# Reading the interface of a minibinder for thiamine phosphate synthase

The starting design is a helical, 69-residue minibinder that sits against helices and neighboring loops of a Sphingomonadales thiamine phosphate synthase. All structures and binding outcomes here are computed predictions, not assay results.

Target: MRRARVPTQWLFTDERLGGHKPDDPLWSAVRRLPRGGGIVFRHYRWPQPERLALLAKLEGLARRRHLILIGSEIANASGGRHLPGHARRRHRPAIGLLTAAVHSQRDLLQAFRSGADLVFLSPVFSTESHPGAAPIGSVRFGLSARGVPGPVMALGGMTGARARRLAPLGAAGFAGIDCWR

Starting binder: NRAHEELLRALIRQIKALLGPEDRRKFEAALRDGDLEALREAALRVFGKDYPGDPDDFVELWSAVRRSQ

On binder helix 1, H4, L7 and L11 cover a largely hydrophobic patch formed by target V139, G142, L143 and L169. Binder E6 pairs with target R146, and binder Q14 hydrogen-bonds to the backbone of target R165. The end of helix 3 and the following loop reach target F125, S138, R162 and R165, while helix 4 meets V139 and R140.

Each variant is made from, and compared with, the best design so far, called the template. Mutations always refer to the binder.

## The helices around target V139

F58→G removes a helix 4 ring that only grazes target V139. Predicted affinity falls far below the template's, and no reliable pose emerges. So little contact hardly explains the loss; the ring may support the binder's own fold, and glycine tends to destabilize helices.

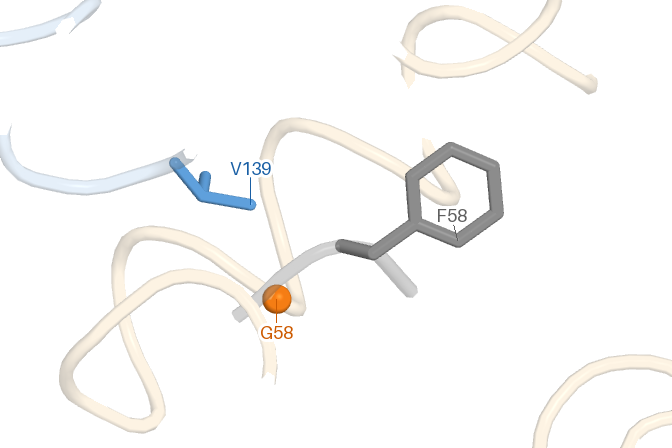
F58→G laid onto the template's pose near target V139, with the old side chain gray, the new residue orange and target residues blue. Throughout, dashed lines are the polar contacts of just the one model drawn; the text follows the consensus of the predictions, so the two can differ.

L11→V shortens a helix 1 residue lying against target V139 and L169, while F47→V replaces a helix 3 ring that also touches V139. With both in place, the binder is predicted to bind much more loosely. V11 keeps its partners, but V47 has no lasting contact, and binder residues 49 to 51 lose interactions with target R162 and R165. The valines may underfill the interface, though neither can be blamed individually.

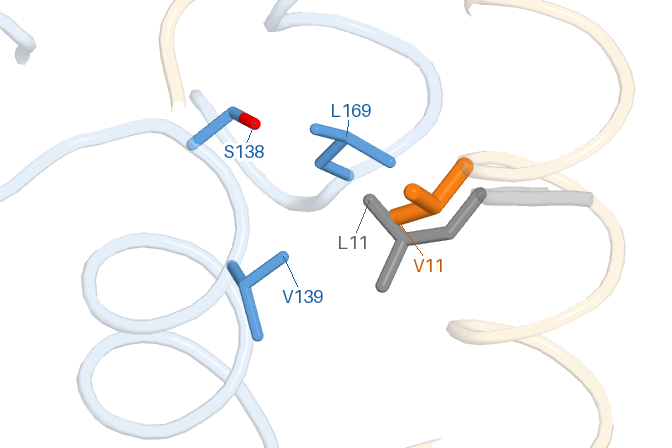
L11→V beside target S138, V139 and L169.

A10→G changes a helix 1 residue that brushes target P168 and L169. It comes with D57→P in helix 4, where aspartate rests on target V139 and forms a salt bridge with R140. If we introduce both, we can expect far looser binding. The model finds no dependable pose, plausibly because glycine and proline can each disrupt a helix.

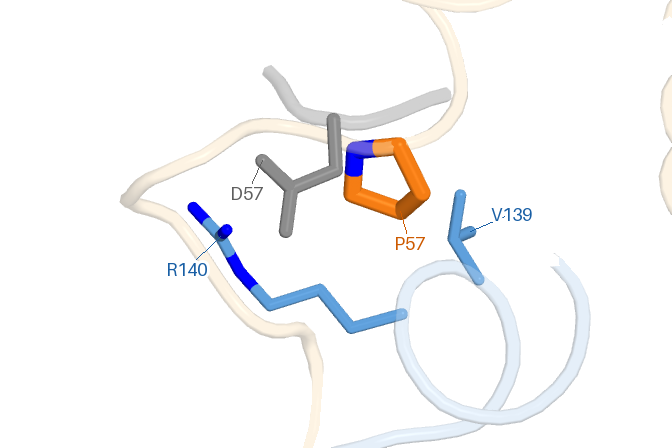
D57→P laid onto the template's pose near target V139 and R140.

A3→P alters the start of helix 1, where alanine just reaches target R146. Versus the template, this variant is predicted to be about as good, and it is not carried forward. The backbone of P3 hydrogen-bonds to R146. Proline is probably tolerated because a helix's first turn does not need its backbone NH.

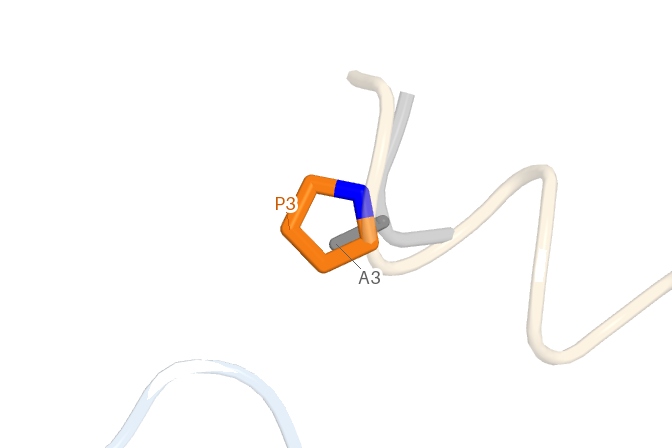
A3→P, with no target residue close enough to draw.

R13→Y changes a helix 1 residue with no consistent target partner, and F58→A trims the ring at the edge of target V139. Modelled affinity drops sharply, with no convincing pose. The effects are not separated, but a second loss on removing F58 fits a structural role for that ring.

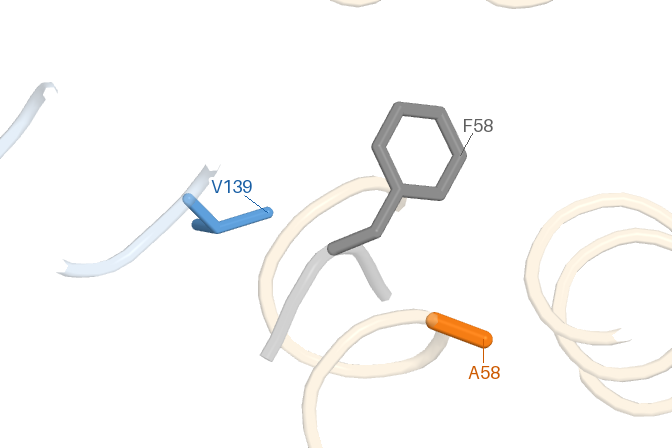
F58→A laid onto the template's pose near target V139.

L7→S replaces the leucine nestled among target G142, L143, R146 and L169. Alongside it, K49→Q changes a helix 3 residue whose backbone hydrogen-bonds to target R162. Once both are made, predicted binding is much looser. S7 touches only G142, hydrogen-bonding to its backbone, and Q49 hardly reaches R162. Lost hydrophobic coverage is a likely cause, although Q49 may contribute.

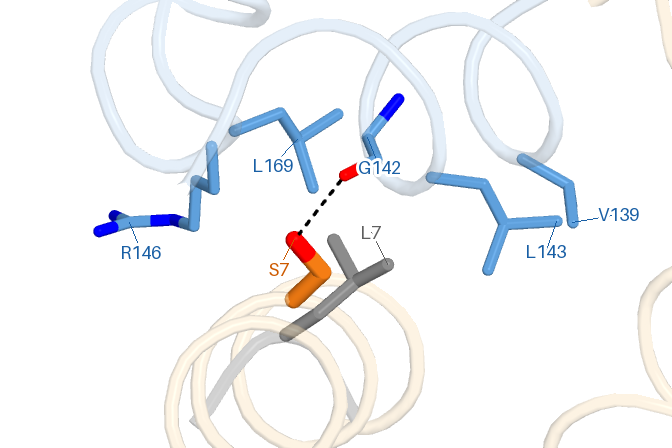
L7→S among target V139, G142, L143, R146 and L169.

## The binder loop and the helices beside it

K49→D puts an acid at the position whose backbone meets target R162, and Y51→H changes a loop residue lying against target S138 and R165. With this pair we can expect tighter binding, and the variant becomes the template. D49 only skims R162, while H51 settles against target P135, I136 and G137. Binder D50 now contacts target F125 and R162 and trades its backbone hydrogen bond to R165 for a salt bridge. The gain may come from a loop arrangement that presents this acid to the arginines.

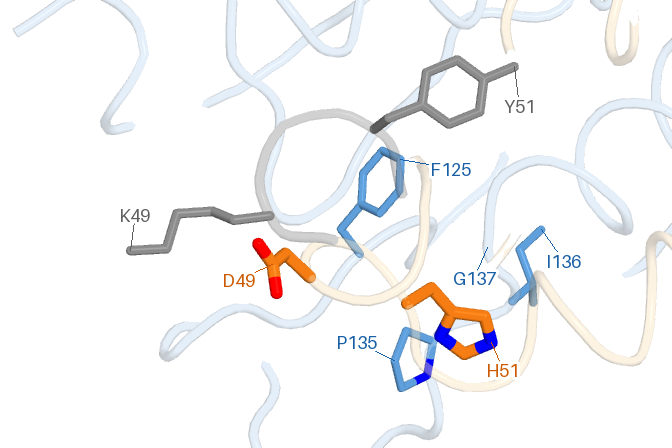
Y51→H and K49→D near target F125, P135, I136 and G137, with the old binder laid onto the new pose.

L11→H puts a polar ring where leucine meets target V139 and L169, and D57→E lengthens the acid beside target V139 and R140. Against the new template, this is predicted to be a far weaker binder, and it has no reliable pose. Burying histidine against hydrophobic side chains could be costly, but the glutamate cannot be excluded as a cause.

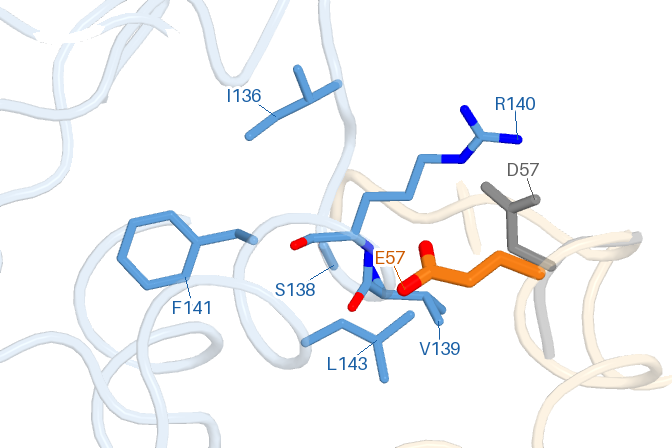
D57→E laid onto the template's pose near target I136, V139, R140 and L143.

H51→Y restores tyrosine where histidine touches target P135, I136 and G137, leaving binder D49 in place. Predicted affinity is lower than the template's. Y51 lies against target R165 instead, and binder D50 loses its contact with target F125 and its salt bridge to R162. This isolates a benefit of histidine over tyrosine, perhaps because the larger ring cannot take up the same site.

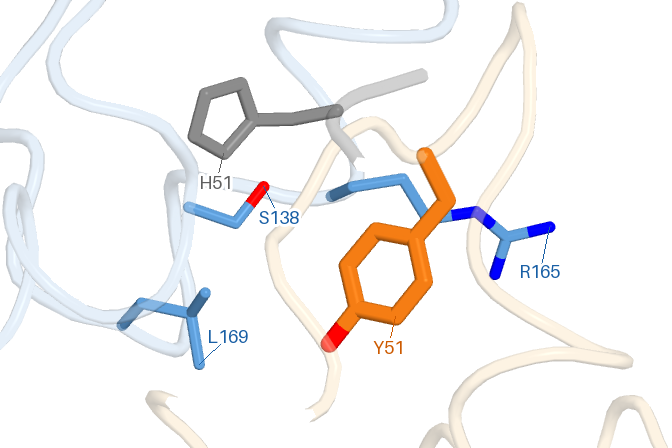
H51→Y near target S138, R165 and L169, with the old binder laid onto the new pose.

## Along the target helix that begins at S138

L7→F enlarges the side chain covering target G142, L143, R146 and L169. With it, the binder is predicted to bind about as before, so the template keeps leucine. F7 retains those partners and adds target V139. The patch apparently has room for a larger hydrophobic group without rewarding it.

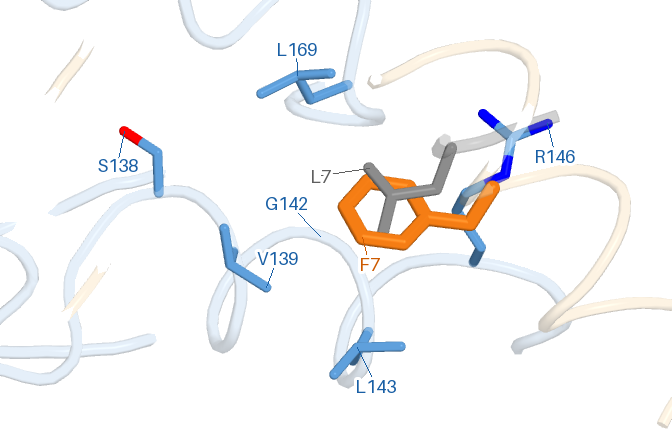
L7→F among target V139, G142, L143, R146 and L169.

D54→A removes a helix 4 carboxylate that sits against target G137, S138 and V139, hydrogen-bonding to the S138 side chain and the backbone of S138 and V139. If we make this mutation, we can expect looser binding. A54 retains only a glancing contact with V139. Aspartate probably caps the target helix, whose first turn exposes backbone NH groups that a methyl group cannot satisfy.

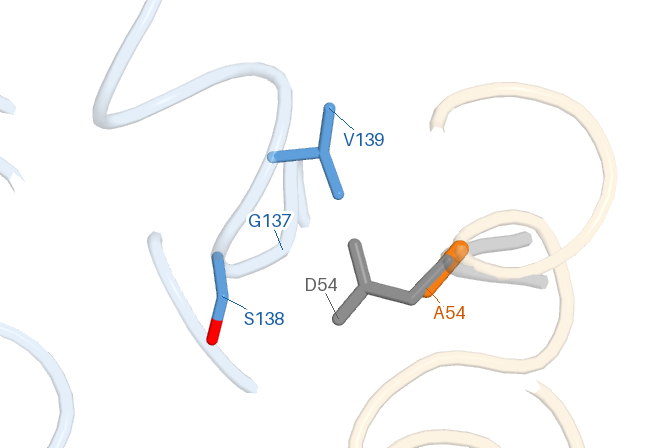
D54→A beside target G137, S138 and V139.

L7→H places a polar ring in the leucine's site among target G142, L143, R146 and L169. The variant is predicted to be much the weaker binder. H7 keeps those neighbors and even hydrogen-bonds to R146 and the target V139 backbone, while binder D50 loses its hold on target F125 and R162. Since phenylalanine fits here, polarity is a likelier problem than size: the new hydrogen bonds may not repay the cost of stripping water from histidine.

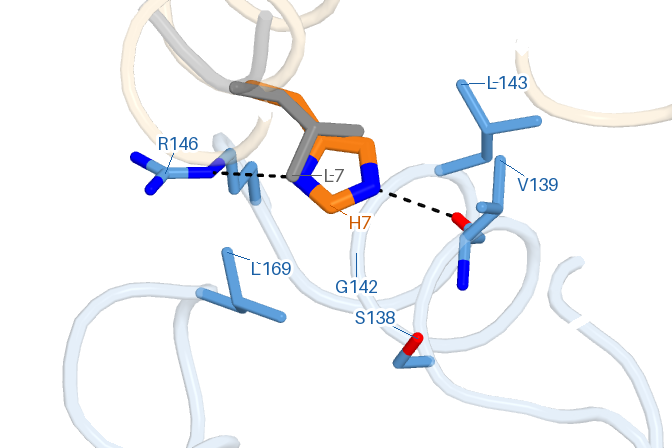
L7→H among target V139, G142, L143, R146 and L169.

## The rim around target R140, R162 and R165

D50→E lengthens the helix 3 acid that touches target F125 and bridges R162 and R165. With it, L61→Y enlarges a helix 4 residue on the fringe of target V139 and L143. Computed affinity is greatly diminished. E50 keeps only the R165 salt bridge, and Y61 contacts L143 while binder H4 loses that contact. Either the longer acid fits poorly between the arginines or the tyrosine crowds helix 1, and possibly both.

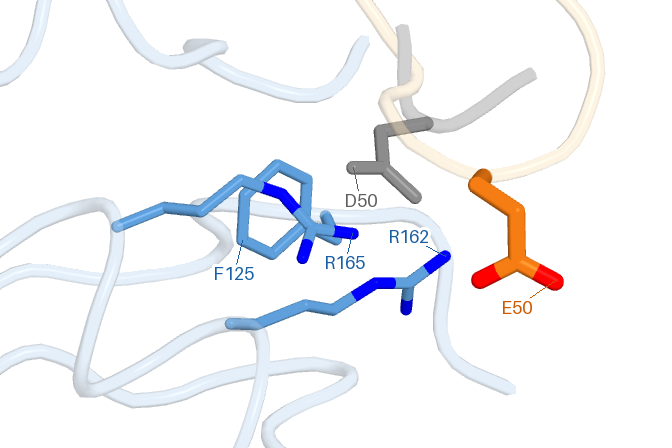
D50→E beside target F125, R162 and R165.

H51→N puts a small amide where the ring meets target P135, I136 and G137. Once it is in place, modelled binding is about the same, and histidine stays in the template. N51 touches only G137. Taken with the tyrosine result, this suggests that a compact polar residue is enough here.

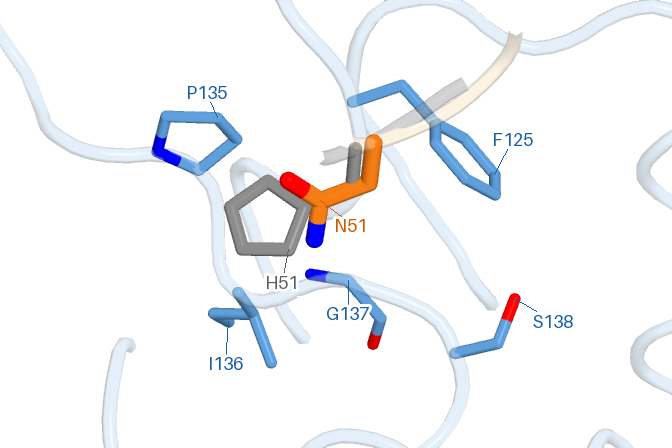
H51→N near target F125, P135, I136, G137 and S138.

D57→A removes the acid that lies against target V139 and pairs with R140. If we introduce it, we can expect roughly steady binding, and the template is unchanged. A57 still touches V139, so the salt bridge appears dispensable, perhaps because water competes for it. The earlier losses involving position 57 more likely reflect the accompanying mutations, or problems specific to proline and glutamate.

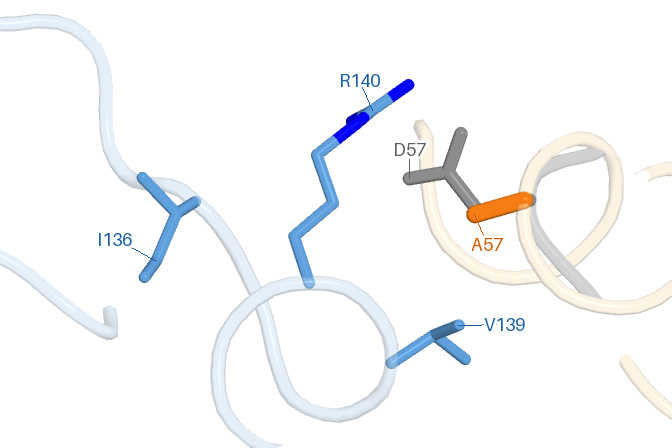
D57→A beside target I136, V139 and R140.

F47→Y adds a hydroxyl to the helix 3 ring, which in this template rests on target R165. The variant is predicted to be the stronger binder and becomes the template. Y47 touches both R165 and target S138, while binder D54 loses its hydrogen bond to the S138 side chain. A polar ring tip may suit this edge of the patch, although no Y47 hydrogen bond appears in the model to explain the gain.

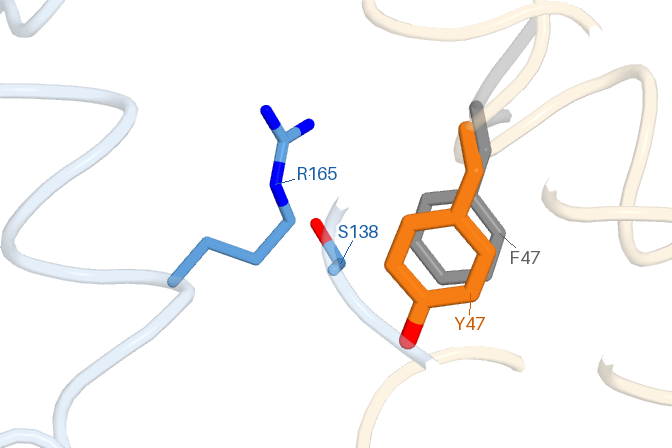
F47→Y beside target S138 and R165.

## What the target wants from a binder

The best design overall carries F47→Y, K49→D and Y51→H. It has a confidently modelled interface and is predicted to bind far better than the start.

Its sequence: NRAHEELLRALIRQIKALLGPEDRRKFEAALRDGDLEALREAALRVYGDDHPGDPDDFVELWSAVRRSQ

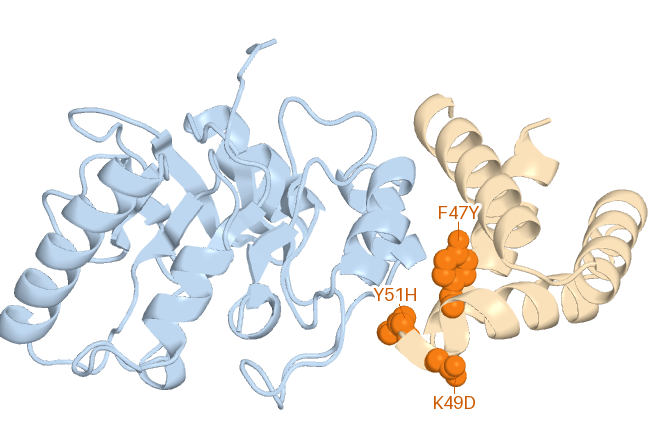
The whole final complex, with the target pale blue, the binder pale orange and side chains that differ from the start as orange spheres.

The predictions favor hydrophobic coverage of target V139, G142, L143 and L169, with leucine or phenylalanine at binder position 7. Leucine is also the safest choice at 11, although its replacements appear only in double mutants.

Around that center, they favor well-placed polar groups: binder D54 at the start of the target's S138 helix, D50 between target R162 and R165, histidine or asparagine at 51 beside target G137, and Y47 against target S138 and R165. Binder D49 is carried along without separate evidence of a benefit, while position 3 tolerates proline and 57 tolerates alanine.

They argue against polar residues at binder position 7, tyrosine at 51 and removal of the D54 carboxylate. F58 is best kept despite its slight contact. Paired mutations also suggest caution with valine at 47, a longer acid at 50, extra bulk at 61, and glycine or proline within the helices.